Changing a nanobody against the flagellar secretion chaperone FliS

Target, bacterial FliS: MVTSAYAINAYRKSRAEVTTNPLELVIMLYEGAIESLGKAVMAIDIQNIQMKLKQMDKALAIIEELSNALNFEVGGEIALNLSDLYYYMMRELLLANIHNDKEKIEQVISLLKGLREAWVEIKKDKVPTSQPQ

Starting binder, a 121-residue nanobody: QVQLQESGGGVVGPGGSLRLACAFSGRTDSILVAAWFRQTPGEERDFVAAISLKYGVTSYGDFVEGRFTITRDNAKNTVNLQMNFLKPEDTADYYCAAVARIGPREIKRYWGQGTQVTVSS

Computed backbone of the complex, before any changes:
Amino acid sequence: MVTSAYAINAYRKSRAEVTTNPLELVIMLYEGAIESLGKAVMAIDIQNIQMKLKQMDKALAIIEELSNALNFEVGGEIALNLSDLYYYMMRELLLANIHNDKEKIEQVISLLKGLREAWVEIKKDKVPTSQPQ
Amino acid sequence: QVQLQESGGGVVGPGGSLRLACAFSGRTDSILVAAWFRQTPGEERDFVAAISLKYGVTSYGDFVEGRFTITRDNAKNTVNLQMNFLKPEDTADYYCAAVARIGPREIKRYWGQGTQVTVSS
């Protein structure tokens, strides 16, 4: 689905202003969202509504940030596909929050984990260095 | 089908440390979440800490402020609460809780008997 060059381009921003490796930021955001959603599932299990709301809000904000950071001019169809998937995730999480639906949350966790693994593999393949030893 | 046994409560001075332990027995492979709550007489039960056995994430009540750490030992079927920098306000009965899966979409919550923590000068 996502190729190495196109996936990197979907999130490429000014590297001088943010980070030397934008894939590291994307992976960190995925990990943060997964962590927050795991905590939301736990909150439902222990009936802690305040923790659920806090963690769901945090995860939704992270997914919205991932969606807003997409570069459609460079990322093309891959950026569009990711945008559609992020919209789907946010919609499912909003419904899950209303209905305390752990299964919807867990489905989004599974999708995020799969995408995170793909980003990690792309990062491994793209390890350019300007200083050979 | 899940039994819980708390230990480690006691009396300590302000700034001291205690380590609570919760041992699980029975159908322990069904446990999804282990948690600690506390209660003072006349008040509602306060959330202290939880750990997801499925996702490995932890969460703490706001009053913890980094002073407590929940950990699990799968080999011993225990969950521990390391309590540091204890304050008189931490004086309470501490209860271990477990949430277990008992069916495809069904859970049950289990509670221990509690262990008293007293922080006094």

The site is mostly helical. Target Gly38, Val41, Met42, Ile46, Met51 and Ile109 offer a nonpolar surface, accompanied by the acidic Glu35, Asp45, Glu103 and Glu106. The binder meets it with its three variable loops, CDR1, CDR2 and CDR3, and with framework residue Phe47. Numbering runs sequentially along each chain and follows no antibody scheme.

All structures and effects on binding described here are computed predictions, not laboratory measurements. Each variant is made from the best design so far, called the incumbent, and compared with it. The starting binder is the first incumbent, and changes carry forward only when a variant replaces it.

Given p.Val99Arg/p.Ile107His, does the binder hold the target more firmly?

Prediction: No, far less firmly. In the incumbent's CDR3, Val99 rests against target Asp45, while Ile107 grazes target Asp45 and Lys102. Arginine might seem a natural partner for aspartate, but the variant has no reliable placement on FliS. Crowding is one possible cause, though the two changes cannot be judged separately.

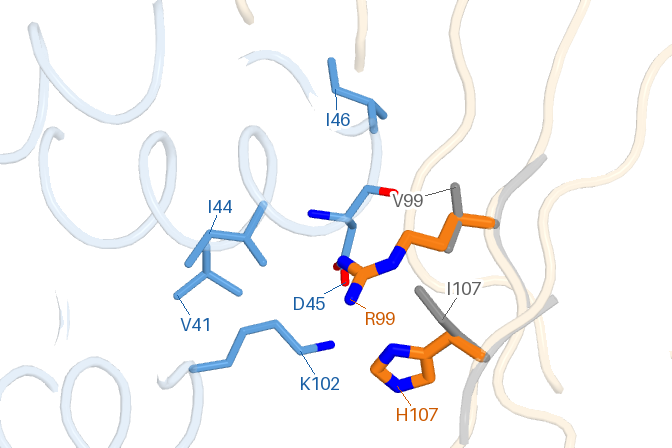
Binder p.Val99Arg/p.Ile107His, overlaid on the incumbent's pose near target Asp45 and Lys102, with old side chains gray, new ones orange and target residues blue. Dashes in these pictures mark polar contacts in a single prediction; the text counts only contacts that most of the models share.

Would ordering p.Tyr55Lys give you a better binder than the incumbent?

Prediction: No, a much worse one. Binder Tyr55, in CDR2, lies against target Gly38, Val41 and Ile109 and hydrogen-bonds to target Glu106. Lysine could in principle pair with that glutamate, yet no convincing complex emerges. A flexible, charged chain is probably a poor substitute for a broad ring on this nonpolar patch.

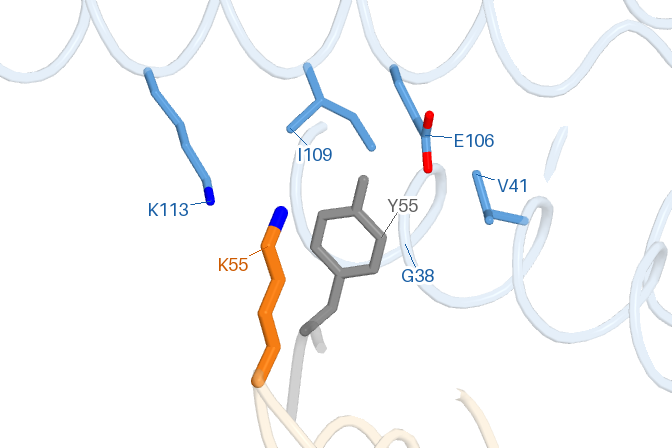
Binder p.Tyr55Lys, overlaid on the incumbent's pose near target Gly38, Val41, Glu106 and Ile109.

If p.Tyr55Leu/p.Arg105Gly is all that differs from the incumbent, does binding stay the same?

Prediction: No, it decreases sharply. Leucine keeps binder position 55 hydrophobic but cannot hydrogen-bond to target Glu106. Glycine removes the CDR3 side chain that forms a salt bridge with target Glu103, and may loosen the loop. Either loss could explain why the variant's position on FliS becomes uncertain.

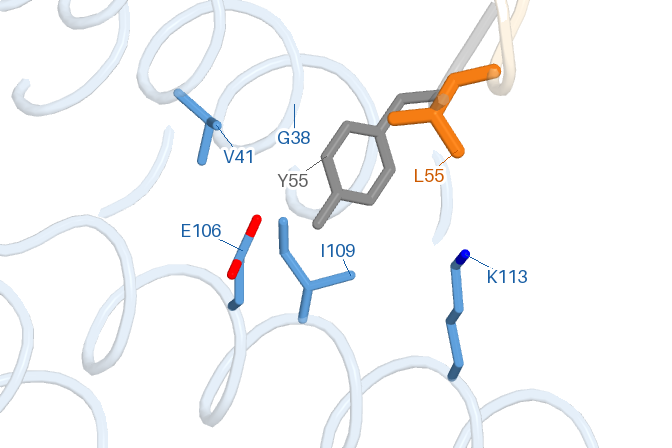
Binder p.Tyr55Leu, overlaid on the incumbent's pose near target Val41, Glu106 and Ile109.

Were the binder to carry p.Val57Gln/p.Ile107Arg, how would it fare?

Prediction: Likely far worse than the incumbent. Binder Val57, in CDR2, nestles against Glu35, Gly38, Lys39 and Met42 on a target helix. Glutamine is longer and more polar, which may spoil that fit, while arginine adds bulk and charge at the interface's edge. The new contacts cannot be trusted, and either change may be responsible.

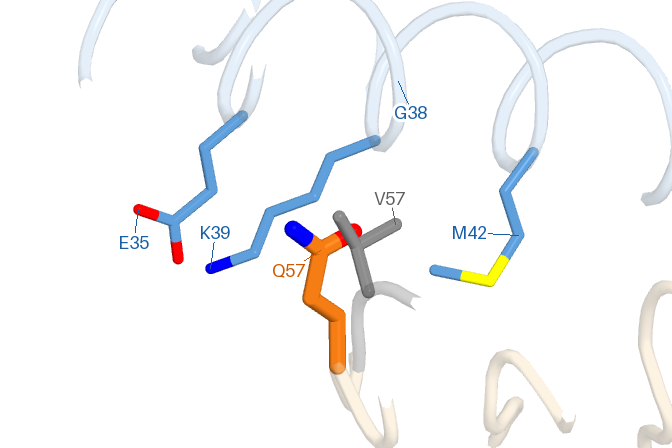
Binder p.Val57Gln beside target Glu35, Gly38, Lys39 and Met42.

Which way does affinity move with p.Ile51Trp/p.Arg109Glu?

Prediction: Steeply downward. Binder Arg109, in CDR3, donates a hydrogen bond to the backbone of target Asp45 and leans on target Gln47. Glutamate cannot donate that bond and brings negative charge toward an acidic residue. Binder Ile51, in CDR2, only brushes target Met42, but a bulky tryptophan might distort its loop. No dependable structure distinguishes these explanations.

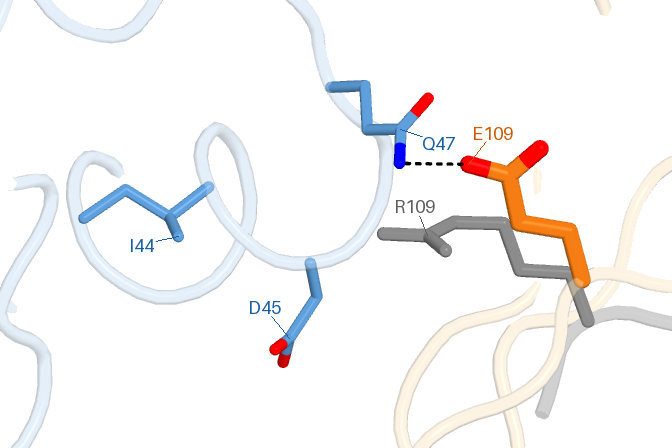
Binder p.Arg109Glu beside target Ile44, Asp45 and Gln47.

Is p.Ser59Phe/p.Val99Phe favourable for binding?

Prediction: No, strongly unfavourable. Binder Ser59, in CDR2, sits against target Met51, and binder Val99 against target Asp45. Aromatic rings often pack well with methionine, but this variant finds no settled position. Plausibly, at least one of the two sites lacks room for a ring.

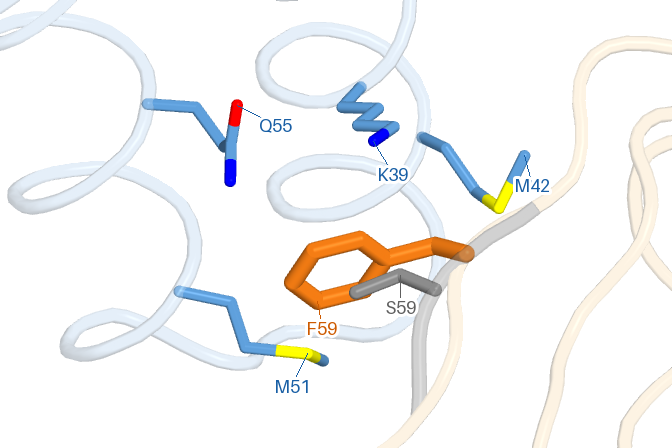
Binder p.Ser59Phe beside target Lys39, Met42, Met51 and Gln55.

With p.Leu32Lys/p.Ile107Ala, does the binder grip FliS more firmly?

Prediction: No, much less firmly. Binder Leu32, in CDR1, and Ile107 each make only glancing contact with target Asp45 and Lys102. Lysine introduces a charge and alanine trims away nonpolar bulk. The variant has no clear bound arrangement, and such light contacts do not explain so large a loss.

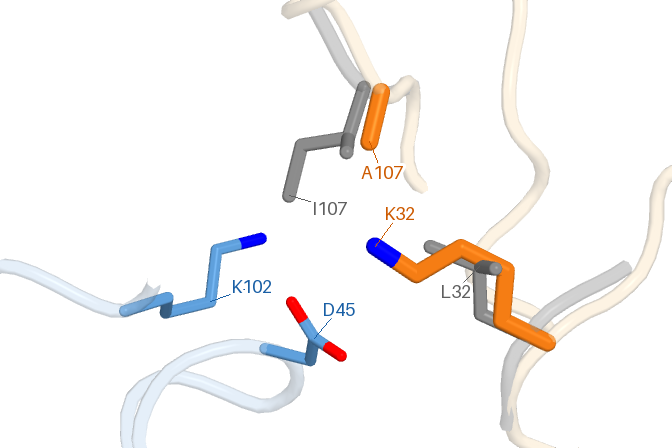
Binder p.Leu32Lys/p.Ile107Ala beside target Asp45 and Lys102.

Would p.Leu32Phe/p.Tyr55Thr give you a better binder?

Prediction: No, a far worse one. Threonine retains a hydroxyl at binder position 55, but is probably too short to reach target Glu106 while covering target Val41 and Ile109. The larger side chain at binder position 32 may also contribute, and the modelled complex is too uncertain to tell.

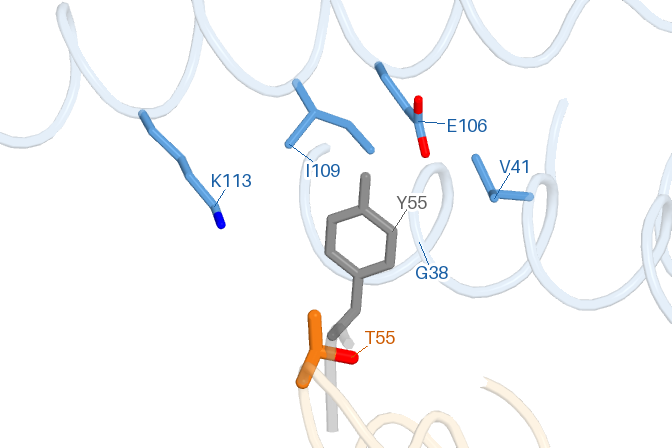
Binder p.Tyr55Thr, overlaid on the incumbent's pose near target Val41, Glu106 and Ile109.

If p.Ile51Leu/p.Arg109Ile is the only difference, does binding remain the same?

Prediction: No, it decreases greatly. Leucine is a mild change at binder position 51, whereas isoleucine at 109 has no side-chain donor for the backbone of target Asp45. That makes the missing arginine the likelier cause, although the pair does not isolate it and yields no trustworthy contacts.

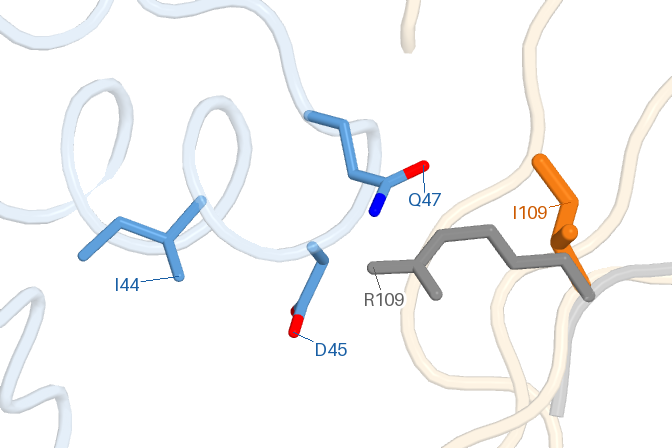
Binder p.Arg109Ile, overlaid on the incumbent's pose near target Ile44, Asp45 and Gln47.

How does a binder carrying p.Tyr55Gly fare against FliS?

Prediction: Likely much worse than the incumbent. Glycine removes both the ring that covers target Gly38, Val41 and Ile109 and the hydroxyl that bonds to target Glu106, and the binder no longer docks convincingly. Together with the lysine result, this suggests that tyrosine's combination of packing and hydrogen bonding anchors CDR2.

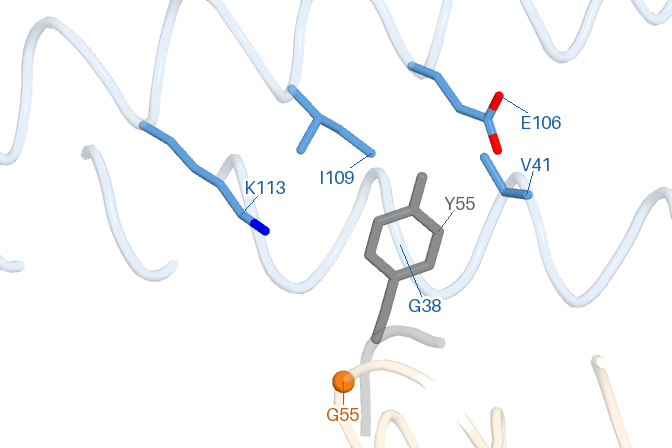
Binder p.Tyr55Gly, overlaid on the incumbent's pose near target Gly38, Val41, Glu106 and Ile109.

In which direction does p.Ile107Met move affinity?

Prediction: Downward, by a long way. Methionine is hydrophobic and similar in size to isoleucine, yet the binder's placement becomes unreliable. The faint contacts of binder Ile107 with target Asp45 and Lys102 do not account for this. Its branched side chain may help shape CDR3, which would also fit the histidine, arginine and alanine variants.

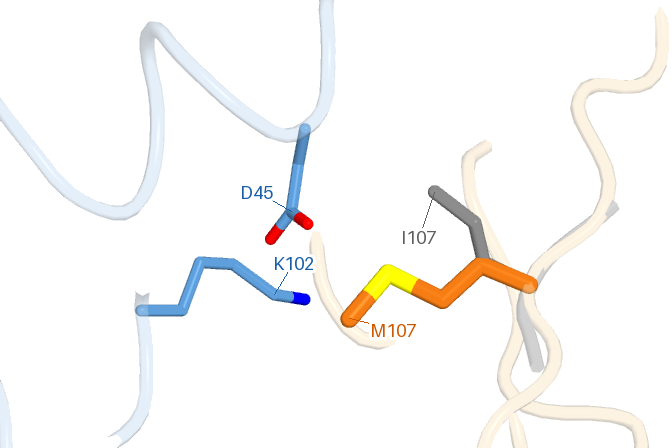
Binder p.Ile107Met, overlaid on the incumbent's pose near target Asp45 and Lys102.

Could you call p.Arg109Met a favourable change?

Prediction: No, it is highly unfavourable. Methionine could mimic the nonpolar stem of binder Arg109 alongside target Gln47, but offers neither a charge nor a hydrogen bond to the backbone of target Asp45. No well-defined complex results, suggesting that a long side chain is not enough here.

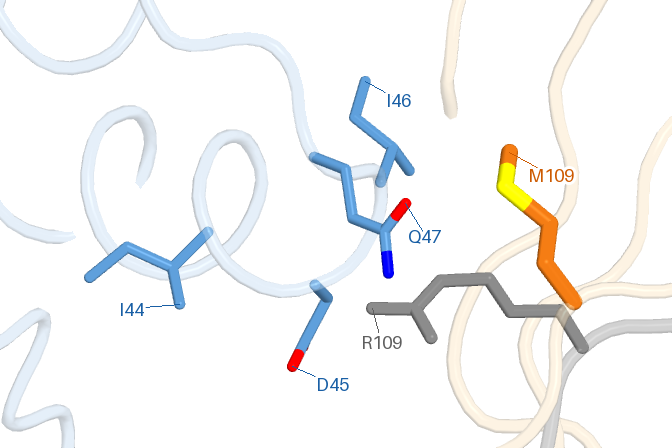
Binder p.Arg109Met beside target Ile44, Asp45, Ile46 and Gln47.

Given p.Arg109Lys instead, does the binder hold on more firmly?

Prediction: No, far less firmly. Lysine keeps the positive charge and can donate hydrogen bonds, but it too leaves the binding arrangement in doubt. The contacts with target Asp45 and Gln47 seem to need arginine's reach and flat guanidinium group.

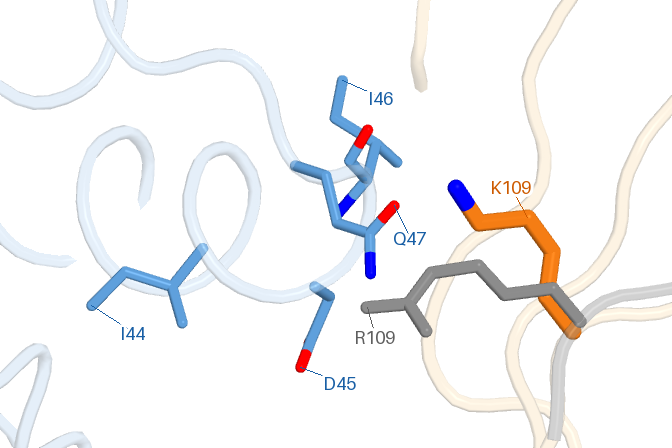
Binder p.Arg109Lys beside target Ile44, Asp45, Ile46 and Gln47.

Would ordering p.Ser52Tyr get you a better binder?

Prediction: No, a much poorer one. Binder Ser52, in CDR2, presses against target Met42, as do binder Val33, Ala50 and Val57. Tyrosine probably overfills this cluster of small side chains, though the variant gives no reliable structure in which to check.

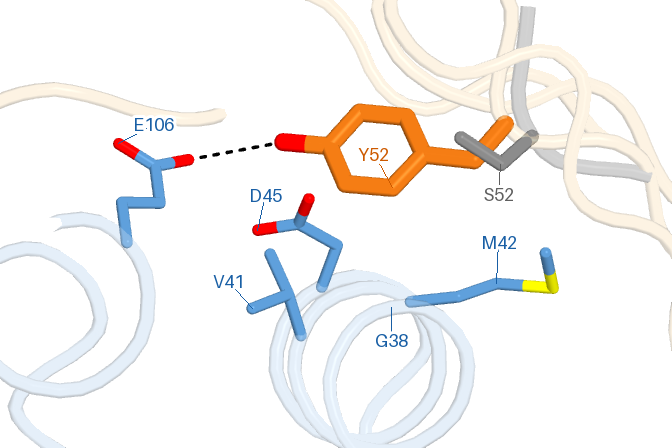
Binder p.Ser52Tyr beside target Gly38, Val41, Met42, Asp45 and Glu106.

With p.Val57Pro as the sole difference, is binding unchanged?

Prediction: No, it falls sharply. Proline is close to valine in size, but it restricts the backbone and lacks an amide hydrogen. It may bend CDR2 away from target Glu35, Gly38, Lys39 and Met42, which binder Val57 touches. Where this variant sits on FliS is unclear.

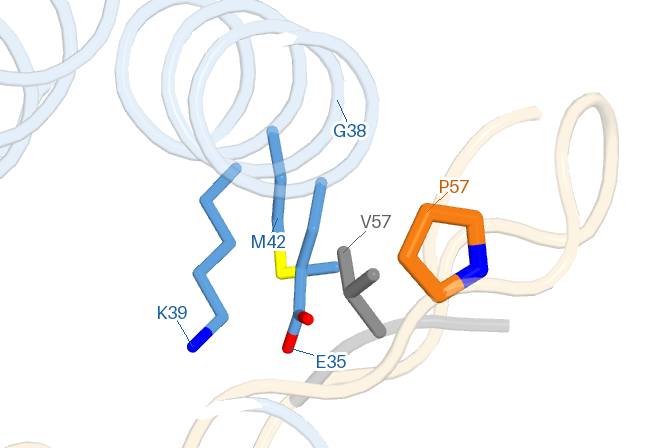
Binder p.Val57Pro beside target Glu35, Gly38, Lys39 and Met42.

Were the binder to carry p.Arg105Lys/p.Arg109Asn, how would it compare?

Prediction: Likely far worse than the incumbent. Lysine at binder position 105 could in principle preserve the salt bridge to target Glu103, while asparagine at 109 is probably too short to reach the backbone of target Asp45. Neither contact can be confirmed. The single changes at 109 suggest that losing this arginine is enough to explain the result.

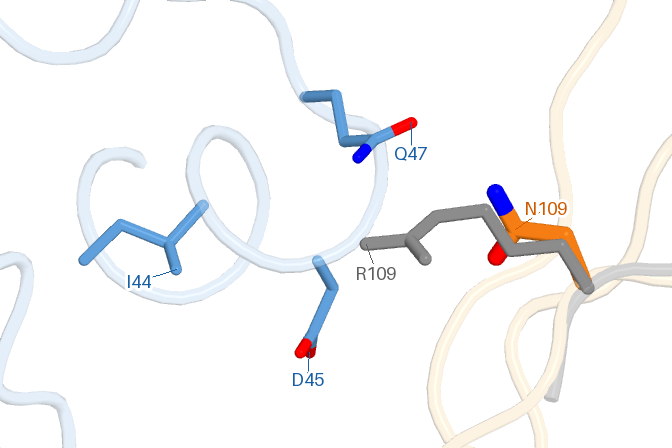
Binder p.Arg109Asn, overlaid on the incumbent's pose near target Ile44, Asp45 and Gln47.

Which way does affinity move with p.Arg101Lys/p.Lys108Glu?

Prediction: Upward. Neither CDR3 position touches the target consistently, before or after, so contacts do not explain the gain. The pair lowers the binder's net charge by two units and might steady the loop, but neither change can be credited alone. This variant becomes the incumbent, and both changes carry forward.

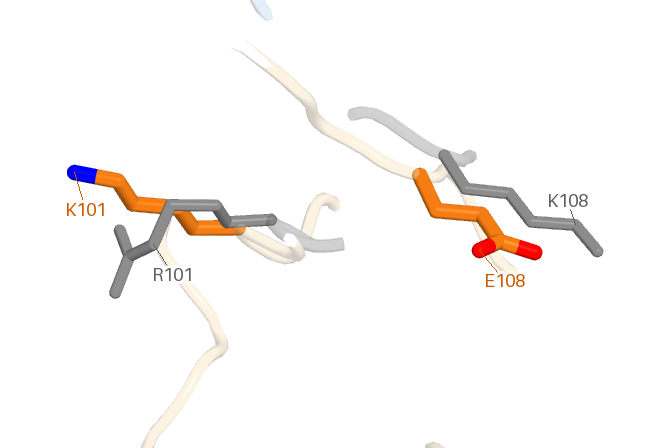
Binder p.Arg101Lys/p.Lys108Glu, with no target residue near enough to be drawn.

Is p.Val33Thr a favourable change for binding?

Prediction: Yes, favourable. Binder Val33, in CDR1, lies against target Met42, Asp45 and Ile46. Threonine has nearly the same shape, with a hydroxyl replacing one methyl group. It gives up the contact with target Ile46, keeps the other two and adds a hydrogen bond to target Asp45. Giving that acidic residue a polar partner probably explains the gain. This variant becomes the incumbent.

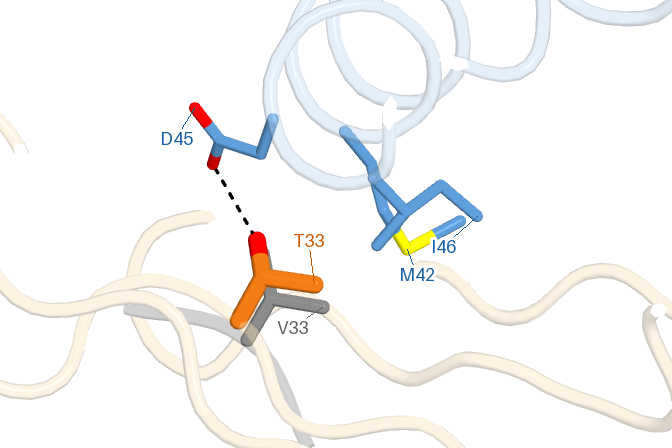
Binder p.Val33Thr beside target Met42, Asp45 and Ile46.

The best design overall carries p.Val33Thr/p.Arg101Lys/p.Lys108Glu. It is predicted to bind far better than the starting nanobody, and its interface is modelled with confidence.

Final binder: QVQLQESGGGVVGPGGSLRLACAFSGRTDSILTAAWFRQTPGEERDFVAAISLKYGVTSYGDFVEGRFTITRDNAKNTVNLQMNFLKPEDTADYYCAAVAKIGPREIERYWGQGTQVTVSS

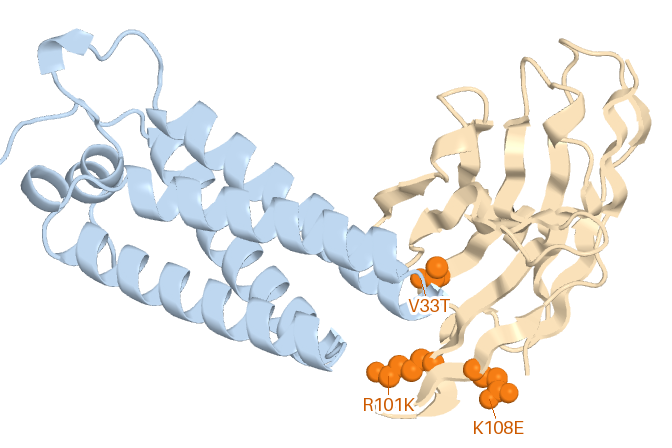
The whole final complex, with FliS pale blue, the binder pale orange and the side chains that differ from the start as orange spheres.

For this face of FliS, the predictions favour small side chains around target Met42: binder Thr33, Ala50, Ser52 and Val57, with Thr33 also hydrogen-bonding to target Asp45. They favour tyrosine at binder position 55, covering nonpolar surface while reaching target Glu106, and arginine at binder position 109, bonding to the backbone of target Asp45.

The best design also retains salt bridges from binder Lys54 and Arg105 to target Glu106 and Glu103, respectively. Binder Phe47 and Ser59 meet target Met51, and binder Val99 meets target Asp45. None of these five binder positions is changed on its own, so their individual importance is less certain.

The predictions argue against bulk at binder position 52, proline at 57, and replacing Tyr55, Ile107 or Arg109, where even methionine for isoleucine or lysine for arginine is costly. They favour keeping binder Lys101 and Glu108 together, and adding a hydrogen bond, as Thr33 does, without enlarging the side chain.